Researcher: The target is phosphopantetheine-protein transferase from Clostridium: MKLYALKITQNIPQPLFNNLLSFLSEEKQKKINKFIKKEDADRSLIGDILIREALLCDFQIRNIKFNYNAYGKPYLINDPHIFFNISHSGDWVVCAINDCEIGIDIEKVDRFDLDIAKHFFSEKEYFNLIKIAPLKRIEHFYDLWTLKESYIKAYGMGLNLDLRSFSIEIHKNKFILQTKNDFTNCFFKQFDIDKNYKLSVCTIQDSFPREIILKNLYSLNLLEQIKT

The starting nanobody, numbered sequentially rather than by an antibody scheme, is: EVQLVESGGGLVQAGGSLRLSCAASGFTFKYNMMGWYRQAPGKQRVVVASISAFDGTLYSNSVKGRFTISRDNAKNTVYLQMNSLKPEDTAVYYCAKADKRPLHEDDEEDAYWGQGTQVTVSS

Backbone model:
Amino acid sequence: MKLYALKITQNIPQPLFNNLLSFLSEEKQKKINKFIKKEDADRSLIGDILIREALLCDFQIRNIKFNYNAYGKPYLINDPHIFFNISHSGDWVVCAINDCEIGIDIEKVDRFDLDIAKHFFSEKEYFNLIKIAPLKRIEHFYDLWTLKESYIKAYGMGLNLDLRSFSIEIHKNKFILQTKNDFTNCFFKQFDIDKNYKLSVCTIQDSFPREIILKNLYSLNLLEQIKT
Amino acid sequence: EVQLVESGGGLVQAGGSLRLSCAASGFTFKYNMMGWYRQAPGKQRVVVASISAFDGTLYSNSVKGRFTISRDNAKNTVYLQMNSLKPEDTAVYYCAKADKRPLHEDDEEDAYWGQGTQVTVSS
Repeated sequence: MKLYALKITQNIPQPLFNNLLSFLSEEKQKKINKFIKKEDADRSLIGDILIREALLCDFQIRNIKFNYNAYGKPYLINDPHIFFNISHSGDWVVCAINDCEIGIDIEKVDRFDLDIAKHFFSEKEYFNLIKIAPLKRIEHFYDLWTLKESYIKAYGMGLNLDLRSFSIEIHKNKFILQTKNDFTNCFFKQFDIDKNYKLSVCTIQDSFPREIILKNLYSLNLLEQIKT
Repeated sequence: EVQLVESGGGLVQAGGSLRLSCAASGFTFKYNMMGWYRQAPGKQRVVVASISAFDGTLYSNSVKGRFTISRDNAKNTVYLQMNSLKPEDTAVYYCAKADKRPLHEDDEEDAYWGQGTQVTVSS
């Protein structure tokens, strides 16, 4: 398993944005051009670029073609034994590459609506959340949200899996999945990339890297391919 | 190619009703979350309602009890029934294929968008 991250600290200058956009499929370019907020366009672009950069540098894969399962999870057409997953929130874009099912989710720690927790958490998870002191509920919400989203992404069911259909018990740094779903025997790890964010990873193997590989937008190996 | 085409917008008096439709193609509609967003003049695009493949619905507080999202998987179509319309509902309404569950009303990340349909509510 390899984990990659890139922090977008400012809006991407239009010349660089256009150069990076040219690596993407026509369909993805059309999607990105329909965003109203520049920040959303930048995150979506870098989500695609980061996985392309990682595959080039660490896997020597240059002919990258994506397809999507019936639930919208992207996969590699030419390299189906390579699993990956992408997430972004706020200033961060992250991706994971693995040899088996993988899910990654990052969220900026911010306000949350308690009705969202009631709607998406199991009854037990919601009841445990409301027992926590109000100042600590925000951290616990995003711990649980990112863990649950990482599981769904690893399963590959996308937004069609009911988050209430399973529970994750949090015991300090141990995570126990309780589910009747067919996707069992999962392992979870949280990474501390930024104190204002929660980052969770789910896979079917108890094998996680110690470090996240940090990428810089202006030193990408993809940019060397344009200079010729 | 994902394509989303909105229809059913127009001018309506306050207290009136409209029904928006969105015809979808280029993906497996029945497995995907669909939504309606709106953008008022000079404001950010915000979520109005979303519907999962399993009829799980979520509404913004400003439209709860007035608007109803529904889907027809046989027609690859998502609907927004808008009742008891107010002048503050005046906006461009966008159909969306969502790639992420909305945590906040102002979340618009990783969605595919239609071109939008204008709804104008006069007093």

Modeller: Every structure and binding verdict here comes from prediction, not measurement.

Researcher: In the binder's CDR3, E109 forms a salt bridge with target R43 but sits near the like-charged target D40. Does E109D push affinity up or down?

Modeller: Neither direction, the prediction suggests, so E109 stays. The shorter aspartate loses the salt bridge and only grazes target F35 and D40, so that bridge may contribute little overall.

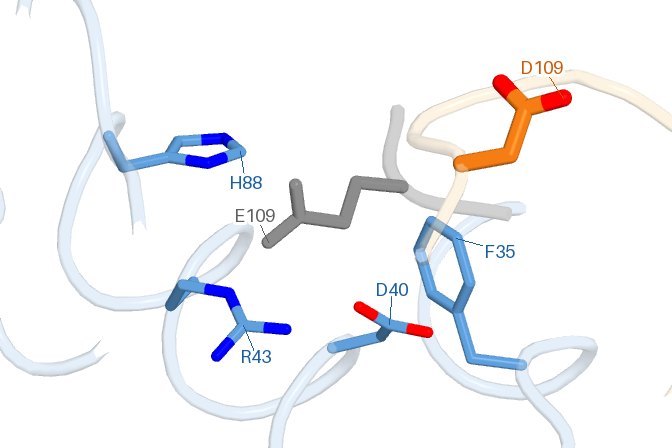
E109D, with the old side chain gray, the new one orange, and target F35, D40, R43 and H88 blue. Each close-up shows one of several predicted models, with close polar atoms joined by dashes; the discussion ignores those that don't recur across predictions.

Researcher: Y31 in CDR1 rests against target A70 and Y71, and its backbone hydrogen-bonds to target N160. Would Y31N make the binder better?

Modeller: Probably not; predicted binding looks unchanged, and Y31 stays. Asparagine keeps that bond, touches target Y71 and N160, and hydrogen-bonds to the backbone of A70, perhaps offsetting the lost ring.

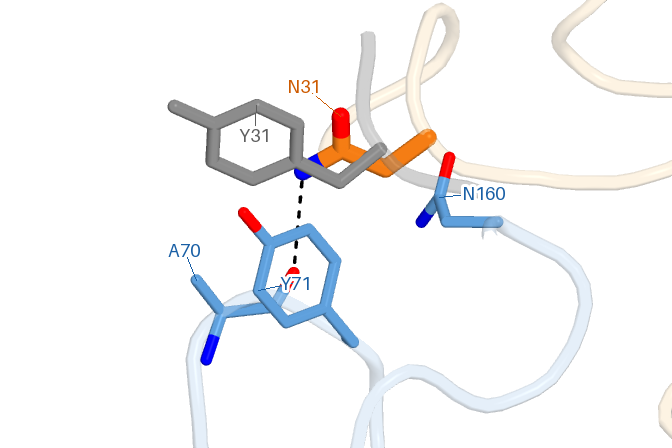
Y31N beside target A70, Y71 and N160.

Researcher: Back at binder E109, near target R43 and D40, how does E109Y look for binding?

Modeller: Unremarkable, with modelled binding unchanged, so it is set aside. Tyrosine merely brushes target F35. Elsewhere, binder D110 gains a salt bridge to target K28 and contact with F35, and binder Y112 hydrogen-bonds to target E27, without apparent net benefit.

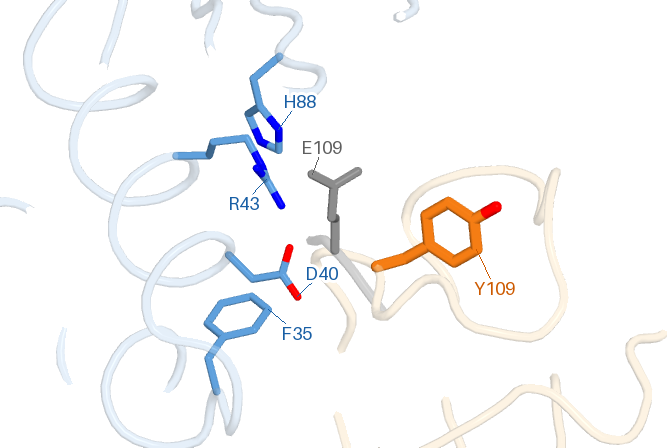
E109Y beside target F35, D40, R43 and H88.

Researcher: Its CDR3 neighbour E108 also lies near target D40. Does E108T strengthen the binder's hold?

Modeller: Yes, it strengthens predicted binding, and this variant becomes the parent sequence for the next step. Threonine lightly touches target K37 and D40, while binder W113 gains contact with target I36. Relief of repulsion between two acids is the likely reason.

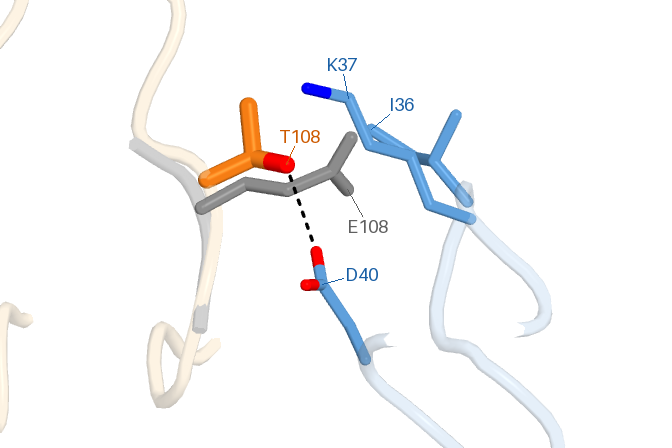
E108T beside target I36, K37 and D40.

Researcher: R101 in CDR3 lies against target F120, W145, L159 and L163, forms a salt bridge with E149, and hydrogen-bonds to the backbones of G158 and L161. In which direction does R101I push binding?

Modeller: Sharply upward in the prediction, so it joins the parent sequence. Isoleucine gives up the polar bonds but still meets target F120, W145 and L159. This largely hydrophobic patch probably suits a nonpolar side chain better, since stripping water from arginine's charge can cost more than its bonds repay. Binder L103 also gains contact with target I116.

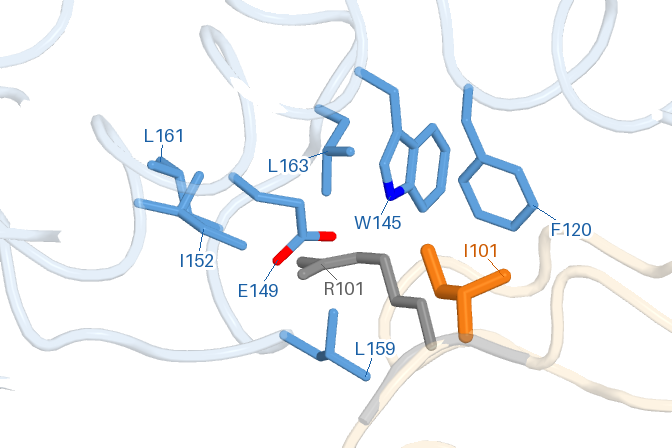
R101I among target F120, W145, E149, I152, L159, L161 and L163.

Researcher: G56 in CDR2 has no lasting contact with the target. Tell me plainly whether G56V helps or harms binding.

Modeller: It is predicted to help, and is carried forward. Valine reaches target H119 and F120, probably covering ring surfaces that glycine, with no side chain, leaves exposed.

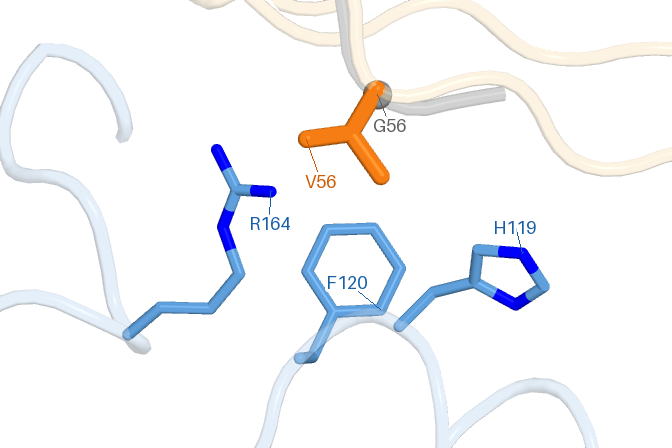
G56V beside target H119, F120 and R164.

Researcher: In CDR3, A98 grazes target L159, and the backbone of D106 hydrogen-bonds to target K37. In your opinion, does A98L/D106E move affinity up or down?

Modeller: Up, as computed, and both mutations enter the parent sequence. Leucine still only grazes L159. Glutamate keeps the backbone bond and adds a salt bridge to target R111. Its longer reach is a plausible explanation, but this step cannot separate the two mutations.

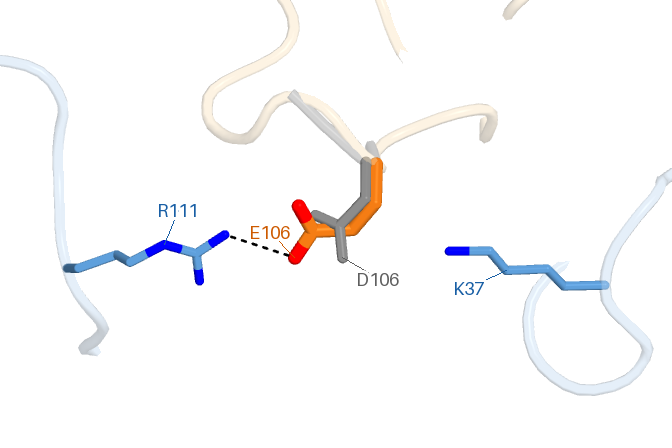
D106E beside target K37 and R111.

Researcher: In the current parent sequence, T108 sits against target I36 and hydrogen-bonds to target D40. Would T108Y improve the binder?

Modeller: Probably not; predicted binding looks worse, so T108 stays. Tyrosine leans on target I36 and K37 but loses the bond to D40. A small, neutral hydrogen-bond donor seems to fit here better than either an acid or a bulky ring.

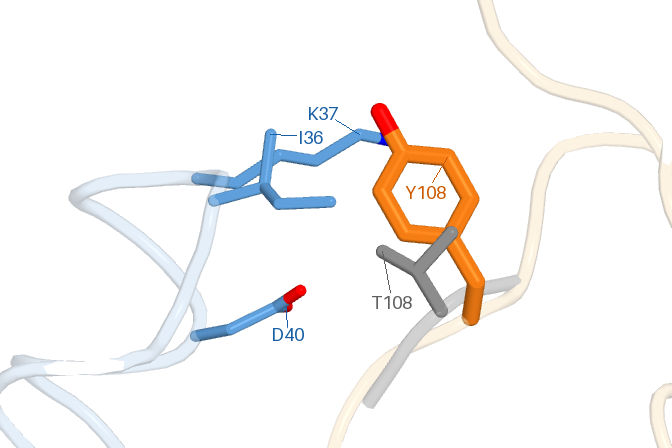
T108Y beside target I36, K37 and D40.

Researcher: M33 in CDR1 contacts target L159. How does M33Y look?

Modeller: Predicted binding is about the same, and M33 remains. Tyrosine touches target F120 as well as L159, and the contacts don't explain why that brings no gain.

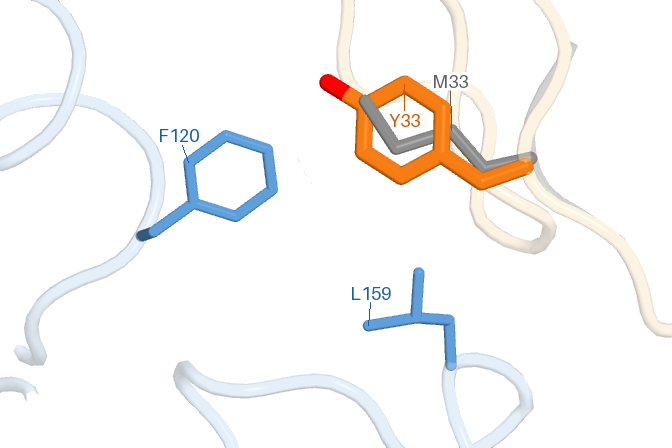
M33Y beside target F120 and L159.

Researcher: T57 in CDR2 only skims target H119. Does T57E tighten the binder's grip?

Modeller: No, computed binding stays roughly where it was, so T57 is kept. Glutamate also just skims H119, and its charge probably remains in water.

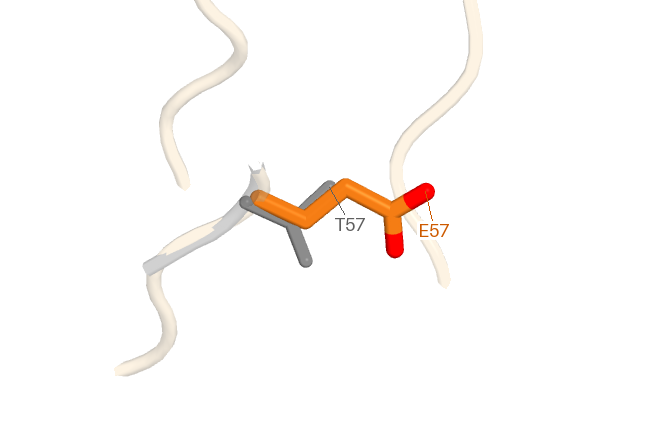
T57E, with no target residue close enough to draw.

Researcher: Binder E109 now lies against target D40 and H88, hydrogen-bonding to H88 and still pairing with R43. Which way does E109W push binding?

Modeller: Nowhere; the prediction stays put, as does the parent sequence. Tryptophan trades those contacts for a hydrogen bond from its backbone to target D40. With aspartate and tyrosine also making little difference, glutamate's attractions may roughly cancel its repulsion from D40.

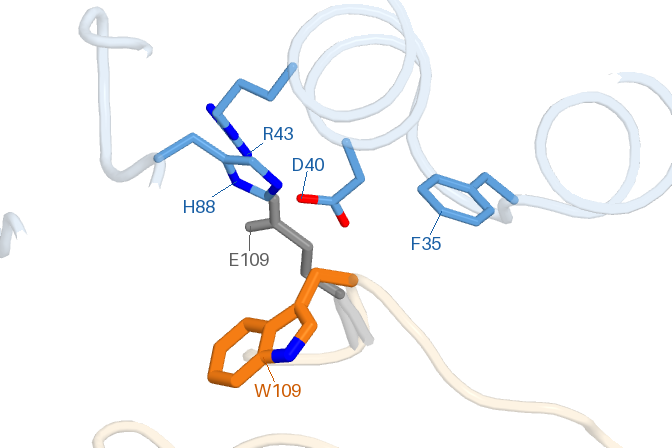
E109W beside target F35, D40, R43 and H88.

Researcher: D99 in CDR3 forms a salt bridge with target K31. Plainly, does D99V help or harm binding?

Modeller: Neither, really, in the model, so D99 stays. Valine loses the bridge and makes only glancing contact with target K31 and L159. The charge pair may be worth little in competition with water.

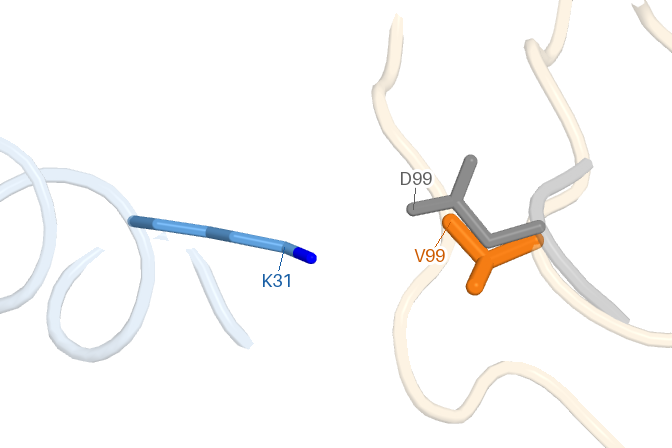
D99V beside target K31.

Researcher: At that same bridge to target K31, would D99A send affinity up or down?

Modeller: Neither direction is predicted, and D99 again stays. Alanine scarcely reaches target L159. Two differently sized replacements now suggest that the bridge is dispensable.

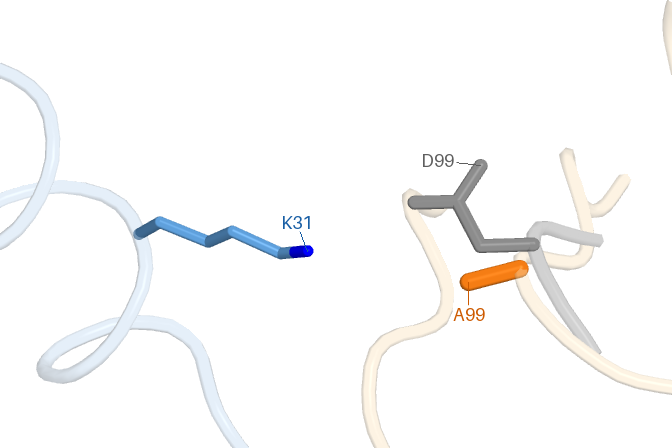
D99A beside target K31.

Researcher: Returning to binder T57, at the fringe of target H119, would T57L make the binder better?

Modeller: Probably not; expected binding looks unchanged, and the mutation is dropped. Leucine hardly meets H119 either, so this position probably lies too far out for its chemistry to matter much.

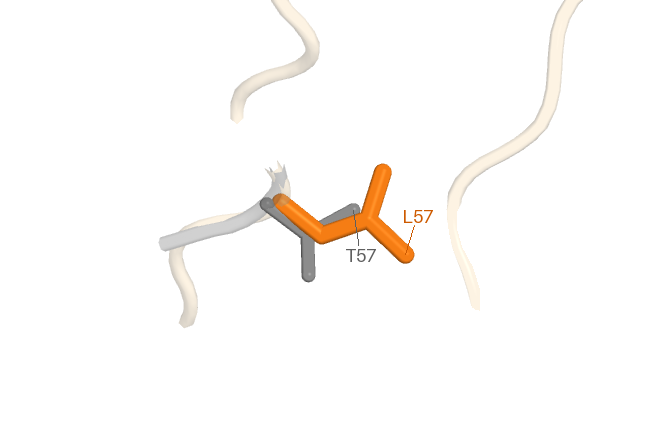
T57L, with no target residue close enough to draw.

Researcher: Which design ranks highest overall?

Modeller: The one carrying G56V/A98L/R101I/D106E/E108T. It has a confidently modelled interface and is predicted to bind far better than the start: EVQLVESGGGLVQAGGSLRLSCAASGFTFKYNMMGWYRQAPGKQRVVVASISAFDVTLYSNSVKGRFTISRDNAKNTVYLQMNSLKPEDTAVYYCAKLDKIPLHEEDTEDAYWGQGTQVTVSS

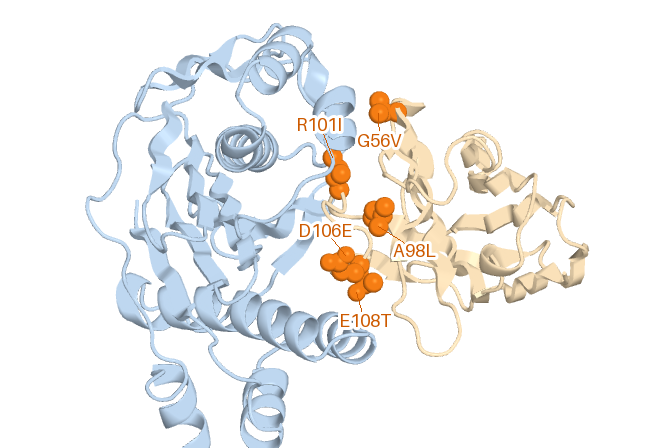
The whole final complex, with the target pale blue, the binder pale orange, and side chains that differ from the start as orange spheres.

Researcher: What does this target want from a binder?

Modeller: Above all, the predictions favor nonpolar side chains around target F120. Binder I101 meets it along with target W145, L159 and L163, while binder V56 covers it and target H119. Binder L58 and L103 extend that surface to target I116, though neither is varied here.

Among polar positions, they favor a small, neutral hydrogen-bond donor at binder 108, facing target D40. They also favor binder L98 and E106 as a pair, with the glutamate reaching target R111. Binder positions 31, 33, 57, 99 and 109 tolerate the replacements tried without improving, so a salt bridge or an extra contact alone is a poor guide to a residue's worth.

The predictions argue against arginine at binder 101 despite its polar bonds, glycine at 56, and either an acid or a bulky ring at 108.